Target, coenzyme PQQ synthesis protein D (PqqD) from Clostridium: MEFQNQQLVKWECNNWYIREDKLIQICTQDGGSVILNPVFSNIWVNINYEITLEELWNKVKDSVTWNQFENTIEELKLYNLIYIIDVEDEFNLIFG

Starting antibody Fv: VH: EVQLVESGPSLVKPSQTLSLTCSVTGDSITRGYWNWIRKFPGNKLEFMGYIKYKGITYYKPSLKSRISITRDTSKNQYFLQLNSVTAEDTATYYCARDGSGDGYLGGGALYWGQGTSVTVSS VL: DIQMTQTTSSLSASLGDGITISCRASQDILGLLNWYQQKPDGTVKLLIYYASNLLSGVPSRFSGSGSGTDYSLTISNLEQEDIATYFCQQQNDDPPTFGGGTKLEIK

The two are predicted to dock like this:
């Protein structure tokens, strides 16, 4: 992915916790749960409700590769654990 | 339940291309990692490559010059092509899918096919 | 590539015994280690992910431990169905790499 526009990454699921093994466990609305691997867990906590994709990358680039980062974002989106919105689109929703 | 079934020829001549199909039921191949893994005589396992979301592929560097992994999402199938085979490519070939969507992300290969034996011989 | 070493290629044990299979990585893999079981008929299944997390449906007599470069799989109260070859695999770096396997036999 490329940083063509300002894009915000937001947690879709806010019911999660840090396990004793330091991995993130997310509790889904259907009563299930998902455990994130160490790379996914690192990226997840750095979202902190919302952050731009560029800022998120800058926070984790010393601990994960670009390929790991891009993959994590896409997998989290595919499983509805995060969502991404353009800053322009959010502006239009608020003021349109 | 996710099921994977390998199919293709059991015998391939040296210098030819090995072509295998993995047929998937119980989930869509548009999500997750879809792997090819082989086991040599003598029980050594080798990861060969995967295809994942958006058709993105990764190949083990030692195979990169002669491997191709593709998919047909309409048939829910993905494919291995291995060019210029030699006797050293004789192995049991497995397709396998990671555990994404089953309660963990970025983890190991949860679903395996039964494997298909391929012999490279004249 | 990260090399994964299982120094014991074969183990022989009696029903009811406990055994431990060791796996060593050539560099730190941060707990991104999986254990697989391959039955004599060739079927393969995942037992443990992220070093110590038991997959649903795997008997509790299986456990995994370790960190850094050193990991182990422990099987307690061995049963006949545990006859198999056990492989470790790292997923910290691409390509994922497997150990050489440890074949378990029941005497």
């Amino acid at each position: 992915m490329e940083f063509q526009n300002q894009q915000l990454v937001k947690w879709e699921c806010n019911n999660w916790y840090i396990r004793e093994d330091k991995l993130i466990q997310i509790c889904t609305q259907d009563g299930g749960s998902v455990i994130l691997n160490p790379v996914f867990s690192n990226i997840w906590v750095n979202i902190n409700y919302e952050i731009t994709l560029e800022e998120l990358w800058n926070k984790v680039k010393d601990s994960v590769t670009w390929n790991q980062f891009e993959n994590t974002i896409e997998e989290l989106k595919l499983y509805n654990l995060i969502y991404i919105i353009d800053v322009e689109d959010e502006f239009n929703l608020i003021f349109g | 339940e996710v099921q994977l079934v390998e199919s293709g020829p059991s015998l391939v001549k040296p210098s030819q291309t090995l072509s295998l199909t993995c047929s998937v039921t119980g989930d869509s191949i548009t999500r997750g990692y879809w792997n090819w893994i082989r086991k040599f005589p003598g029980n050594k396992l080798e990861f060969m490559g995967y295809i994942k979301y958006k058709g993105i592929t990764y190949y083990k560097p030692s195979l990169k010059s002669r491997i191709s992994i593709t998919r047909d999402t309409s048939k829910n199938q993905y494919f291995l092509q291995l060019n210029s085979v030699t006797a050293e490519d004789t192995a049991t070939y497995y397709c396998a899918r990671d555990g994404s969507g089953d309660g963990y992300l970025g983890g190991g290969a949860l679903y395996w096919g039964q494997g298909t034996s391929v012999t490279v011989s004249s | 590539d990260i090399q994964m070493t299982q120094t014991t290629s074969s183990l022989s044990a009696s029903l009811g015994d406990g055994i431990t299979i060791s796996c060593r990585a050539s560099q730190d893999i941060l707990g991104l280690l999986n254990w697989y079981q391959q039955k004599p008929d060739g079927t393969v299944k995942l037992l443990i992910y992220y070093a110590s997390n038991l997959l649903s449906g795997v008997p509790s007599r299986f456990s995994g431990s370790g960190s850094g470069t050193d990991y182990s799989l422990t099987i307690s109260n061995l049963e006949q169905e545990d006859i198999a070859t056990y492989f470790c695999q790292q997923q910290n770096d691409d390509p994922p790499t497997f150990g050489g396997g440890t074949k378990l036999e029941i005497k």

The site on PqqD combines a strand carrying Val34, Ile35 and Leu36 with a helical face bearing Asn71, acidic Glu74 and Glu75, and hydrophobic Leu78 and Tyr79. Heavy-chain CDR-H3 bridges the two, CDR-H1 and CDR-H2 meet the helical face, and the light chain covers the region around target Ile35 and Asn37.

Numbering is sequential along each chain. All structures and outcomes here are computed predictions, untested by experiment.

## Mutant 1

Does heavy-chain Arg31Lys+Tyr53Arg+Leu105Pro do anything to binding at all?

Prediction: Yes, it greatly weakens modelled binding.

In the starting design, heavy-chain Leu105 nestles against target Val34, Leu36, Phe40 and Tyr79 and pairs its backbone with Ile35. Heavy-chain Arg31 and Tyr53 both meet target Leu78. The mutant has no reliable pose. Proline lacks a backbone NH and may disrupt the pairing, though its effect is not isolated.

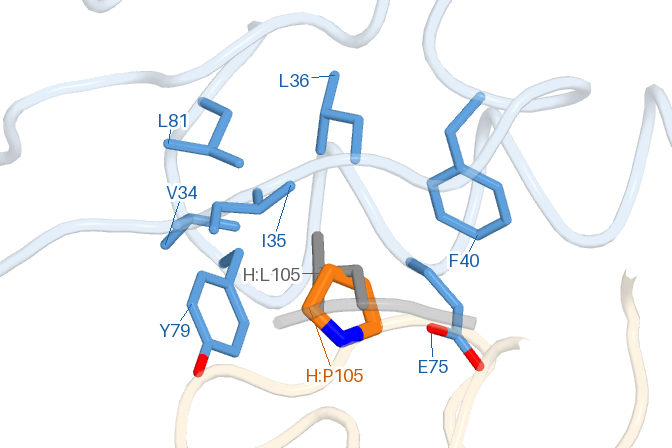
Heavy-chain Leu105Pro, old side chain gray and new orange, with target Ile35, Phe40 and Tyr79 in blue. Each close-up shows one of several predicted models, with close polar atoms joined by dashes; some don't hold up in repeat predictions, and the text doesn't count them.

## Mutant 2

How would heavy-chain Tyr53Ile+Leu105Met with light-chain Leu32Lys+Tyr49Asn change engagement with the target?

Prediction: It sharply weakens expected engagement.

Both heavy-chain positions supply hydrophobic packing, light-chain Leu32 rests on target Asn37 and Pro38, and light-chain framework Tyr49 grazes target Ile35. Disturbing these together may spoil the fit, but the new contacts are uncertain.

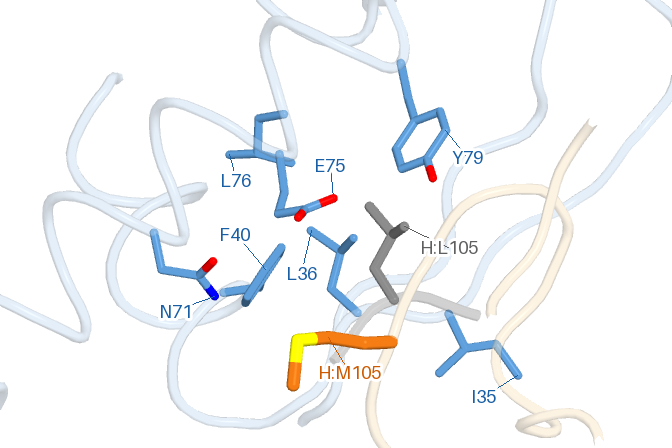
Heavy-chain Leu105Met with target Leu36, Phe40 and Tyr79.

## Mutant 3

True or false: compared with the current lead, heavy-chain Tyr33Leu+Tyr53Trp+Ser100Arg+Gly106Pro changes binding very little.

Prediction: False; computed binding deteriorates.

In the current lead, heavy-chain Tyr33 hydrogen-bonds to target Asn71, while the heavy-chain Ser100 and Gly106 backbones bond to target Tyr79 and Asn37, respectively. Leucine lacks tyrosine's hydroxyl and proline constrains the backbone. Either could hurt, but no dependable pose confirms this.

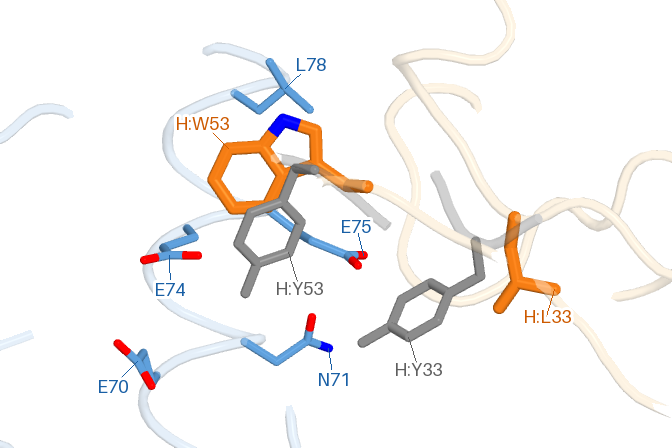
Heavy-chain Tyr33Leu+Tyr53Trp with target Asn71, Glu74 and Leu78.

## Mutant 4

Does heavy-chain Arg31Val+Tyr104Ile+Gly106Tyr affect binding at all?

Prediction: Yes, it weakens modelled binding.

Heavy-chain Arg31 lies against target Leu78 and Tyr79, and heavy-chain Tyr104 skims the strand. A bulky ring at heavy-chain 106 might crowd the backbone bond to target Asn37, although the mutant's placement is unresolved.

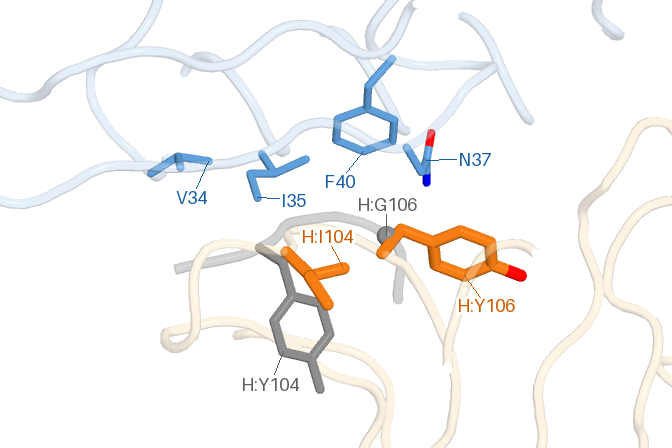
Heavy-chain Tyr104Ile+Gly106Tyr with target Val34, Ile35 and Asn37.

## Mutant 5

How would heavy-chain Gly32Ile+Tyr53Lys+Gly101Glu change engagement?

Prediction: It weakens expected engagement.

Both glycines sit at the edge of target Tyr79, where side chains may lack room, and the replaced tyrosine leans on target Glu74 and Leu78. With three mutations and no trustworthy pose, the cause stays open.

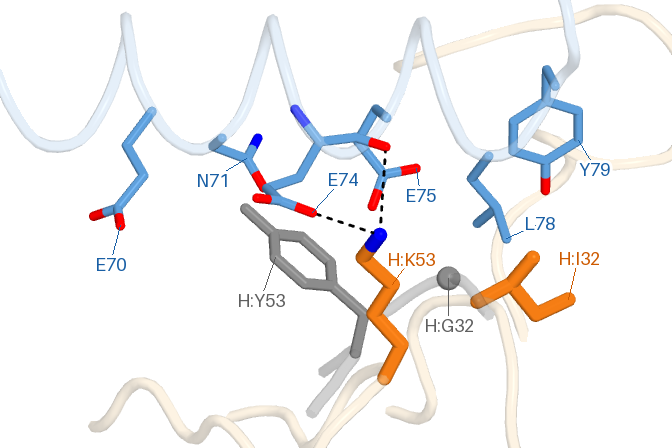
Heavy-chain Gly32Ile+Tyr53Lys with target Glu74, Leu78 and Tyr79.

## Mutant 6

True or false: light-chain Asn53Leu changes binding very little.

Prediction: False; computed binding improves.

This CDR-L2 position trades a hydrogen bond to target Arg19 for packing against Ile35, while light-chain Tyr50 loses contact with target Leu36. Covering the hydrophobic isoleucine seems worth more than the polar bond. This mutant becomes the current lead.

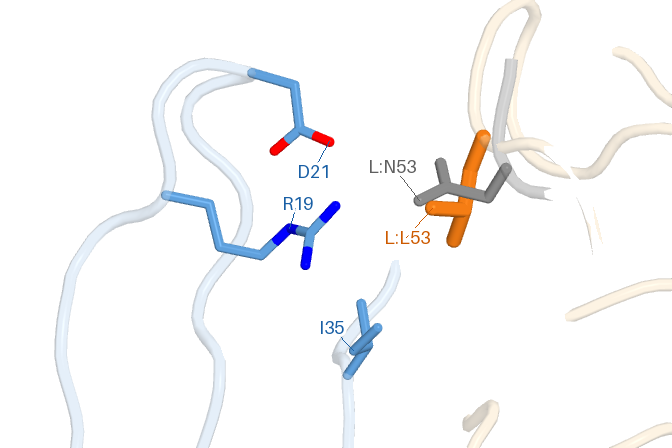
Light-chain Asn53Leu with target Arg19 and Ile35.

## Mutant 7

Does heavy-chain Ser100Asn do anything to binding?

Prediction: Yes, it greatly weakens modelled binding.

This CDR-H3 serine hydrogen-bonds to target Tyr79 and rests against it. The mutant cannot be placed reliably, and the contacts do not explain why another small polar residue costs so much in this background.

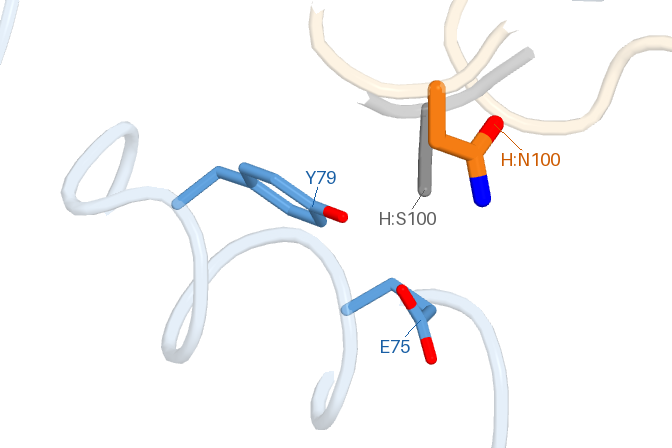
Heavy-chain Ser100Asn with target Glu75 and Tyr79.

## Mutant 8

How would heavy-chain Tyr104Arg change engagement?

Prediction: It sharply weakens expected engagement.

The tyrosine only brushes target Ile35, yet replacing it leaves no convincing pose. It lies between heavy-chain Gly103 and Leu105, which both pair with the target's backbone, so it may help shape that stretch of CDR-H3.

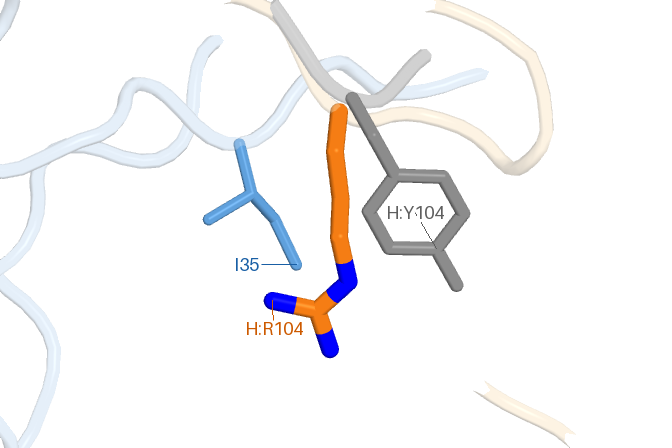
Heavy-chain Tyr104Arg with target Ile35.

## Mutant 9

True or false: heavy-chain Tyr53His+Gly55Asp with light-chain Leu30Ile changes binding very little.

Prediction: False; computed binding improves.

The smaller histidine keeps target Leu78 but releases Glu74 and Glu75. The aspartate makes no lasting contact, and the isoleucine grazes target Pro38 and Val39. Light-chain Tyr50 leaves target Pro38, gaining packing on Ile35 and Leu36 and a bond to the Ile35 backbone. That may outweigh lost heavy-chain hydrogen bonds to target Glu75 and Tyr79. All three mutations carry forward.

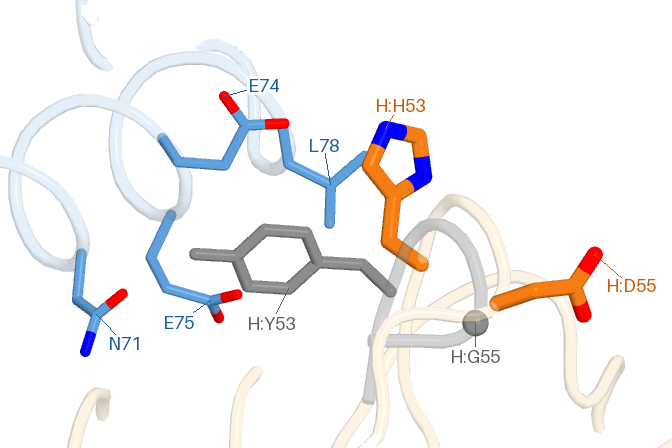
Heavy-chain Tyr53His+Gly55Asp with target Glu74, Glu75 and Leu78.

## Mutant 10

Does heavy-chain Tyr104Trp affect binding at all?

Prediction: Yes, it greatly weakens modelled binding.

Tryptophan contacts target Ile35 more fully than tyrosine does, but light-chain Tyr50 loses its packing and hydrogen bond there and touches target Pro38 again. The larger ring may compete with the light chain for the strand.

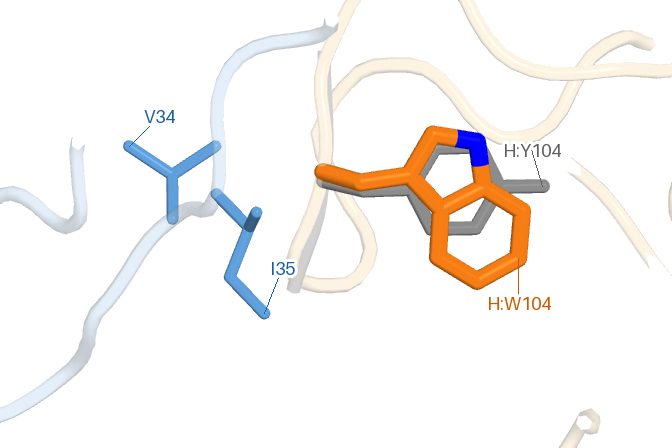
Heavy-chain Tyr104Trp with target Val34 and Ile35.

## Mutant 11

How would heavy-chain Gly103Ser+Tyr104Asp with light-chain Tyr50Lys change engagement?

Prediction: It sharply weakens expected engagement.

All three original residues meet target Ile35, and light-chain Tyr50 also covers target Leu23, Leu36 and Asn37. Charges probably suit this largely nonpolar patch poorly, though the mutant's arrangement is uncertain.

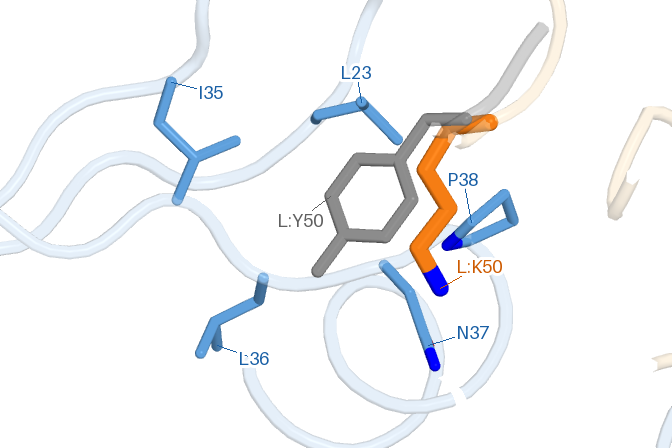
Light-chain Tyr50Lys, laid onto the earlier design's pose, with target Leu23, Ile35 and Asn37.

## Mutant 12

True or false: heavy-chain Lys52Val+His53Asp+Gly103Arg+Leu105Tyr changes binding very little.

Prediction: False; computed binding deteriorates severely.

Valine cannot reproduce the lysine's hydrogen bond to target Asn71, and aspartate replaces a ring resting on target Leu78. Both strand-pairing residues also gain bulk. Any of these could contribute, and no credible pose emerges.

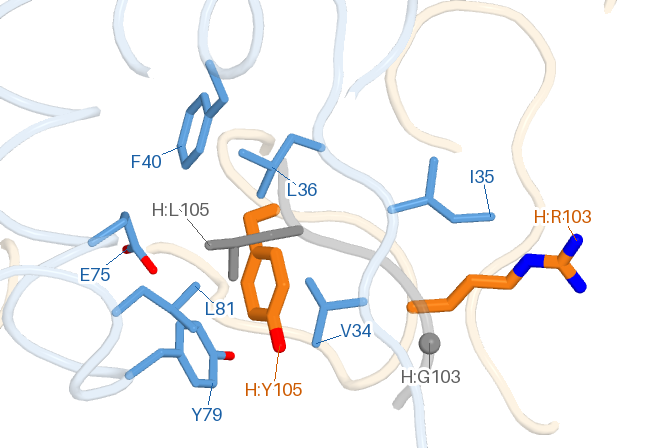
Heavy-chain Gly103Arg+Leu105Tyr with target Ile35, Phe40 and Tyr79.

## Mutant 13

Does heavy-chain Arg31Ile+Tyr58Phe+Ser100Asn do anything to binding?

Prediction: Yes, it strengthens modelled binding.

Isoleucine keeps arginine's packing on target Leu78 and Tyr79 but drops its bond to the Leu78 backbone. Asparagine stays against target Tyr79 and adds a hydrogen bond to Glu75. Heavy-chain 58 has no steady contact either way, while heavy-chain Leu105 gains target Leu76.

Heavy-chain Ser100Asn is harmful alone in mutant 7, so its effect apparently depends on the surrounding sequence. All three mutations join the current lead.

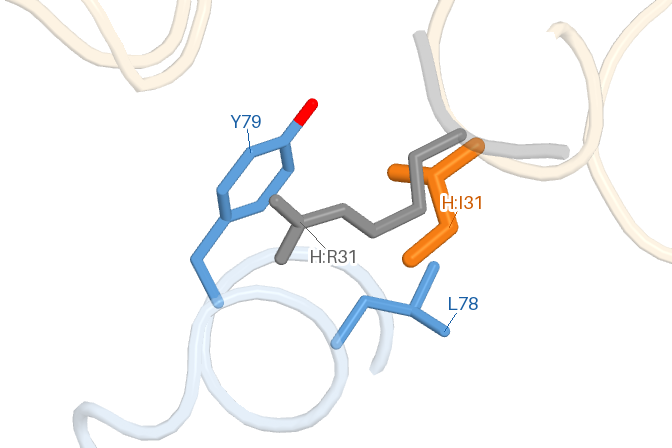
Heavy-chain Arg31Ile with target Leu78 and Tyr79.

## Mutant 14

How would heavy-chain Gly32Asn+Ile56Lys+Tyr104Arg change engagement?

Prediction: It sharply weakens expected engagement.

Positions with little or no contact all gain some: asparagine hydrogen-bonds to target Tyr79, lysine forms a salt bridge with Glu74, and arginine lies against Ile35. Heavy-chain Leu105 swaps target Leu76 for Val34. These contacts do not explain the decline, but mutant 8 makes heavy-chain Tyr104Arg the main suspect.

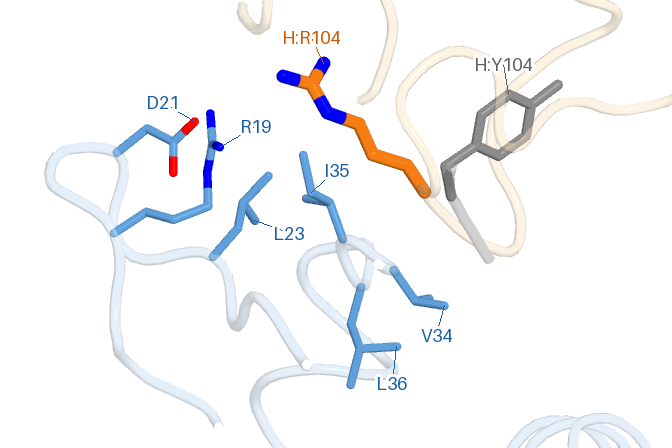
Heavy-chain Tyr104Arg with target Val34, Ile35 and Leu36.

## Mutant 15

True or false: heavy-chain Ile56Lys with light-chain Ala51Gly+Gln91Asn+Pro96Leu changes binding very little.

Prediction: False; computed binding improves.

Heavy-chain 56 goes from no steady contact to a salt bridge with target Glu74, and heavy-chain Lys52 gains one there too. The light-chain positions make no lasting target contact before or after. Charge pairing is a plausible cause, though it is not isolated. All four mutations are kept.

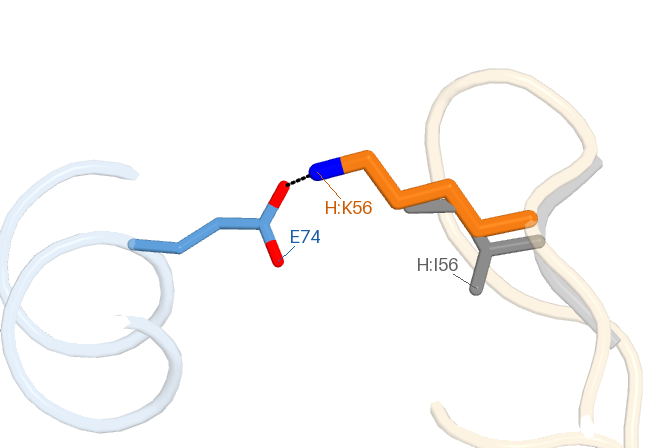
Heavy-chain Ile56Lys with target Glu74.

## The resulting design

Mutant 15 is the best overall, with predicted binding far better than at the start: VH: EVQLVESGPSLVKPSQTLSLTCSVTGDSITIGYWNWIRKFPGNKLEFMGYIKHKDKTFYKPSLKSRISITRDTSKNQYFLQLNSVTAEDTATYYCARDGNGDGYLGGGALYWGQGTSVTVSS VL: DIQMTQTTSSLSASLGDGITISCRASQDIIGLLNWYQQKPDGTVKLLIYYGSLLLSGVPSRFSGSGSGTDYSLTISNLEQEDIATYFCQQNNDDPLTFGGGTKLEIK

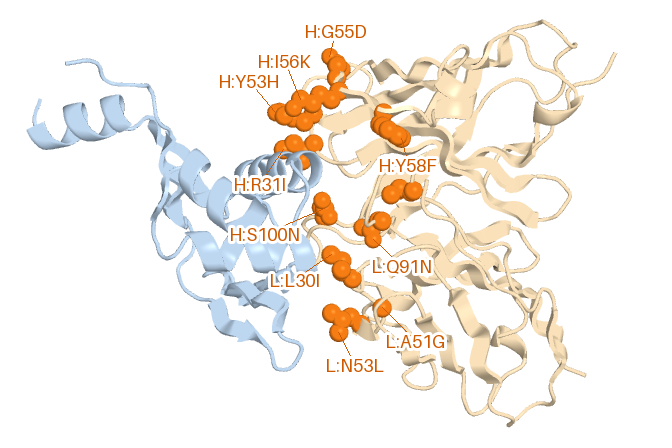
The final complex, target pale blue and binder pale orange, with side chains that differ from the start as orange spheres.

Along the target's strand, the predictions favor preserving heavy-chain 103 to 106 in CDR-H3. Its two glycines and leucine use their backbones to bond with target Ile35 and Asn37, and the leucine side chain fits among target Val34, Leu36, Phe40 and Tyr79. Aromatic light-chain Tyr50 and aliphatic light-chain Leu53 cover target Ile35, with light-chain Leu32 against target Pro38.

On the helical face, the favored design sets uncharged heavy-chain Ile31 and the compact ring of heavy-chain His53 against target Leu78. Heavy-chain lysines 52 and 56 complement target Glu74, and heavy-chain Tyr33 bonds to target Asn71. Heavy-chain 100 holds a small polar residue beside target Tyr79, with asparagine acceptable only in the later background.

The predictions argue against replacing heavy-chain Tyr104, however slight its contact looks. Every mutant altering heavy-chain Gly103, Leu105 or Gly106, or light-chain Tyr50, also fares worse, although always alongside other mutations. They favor adding contacts around the strand-binding core while leaving the core itself intact.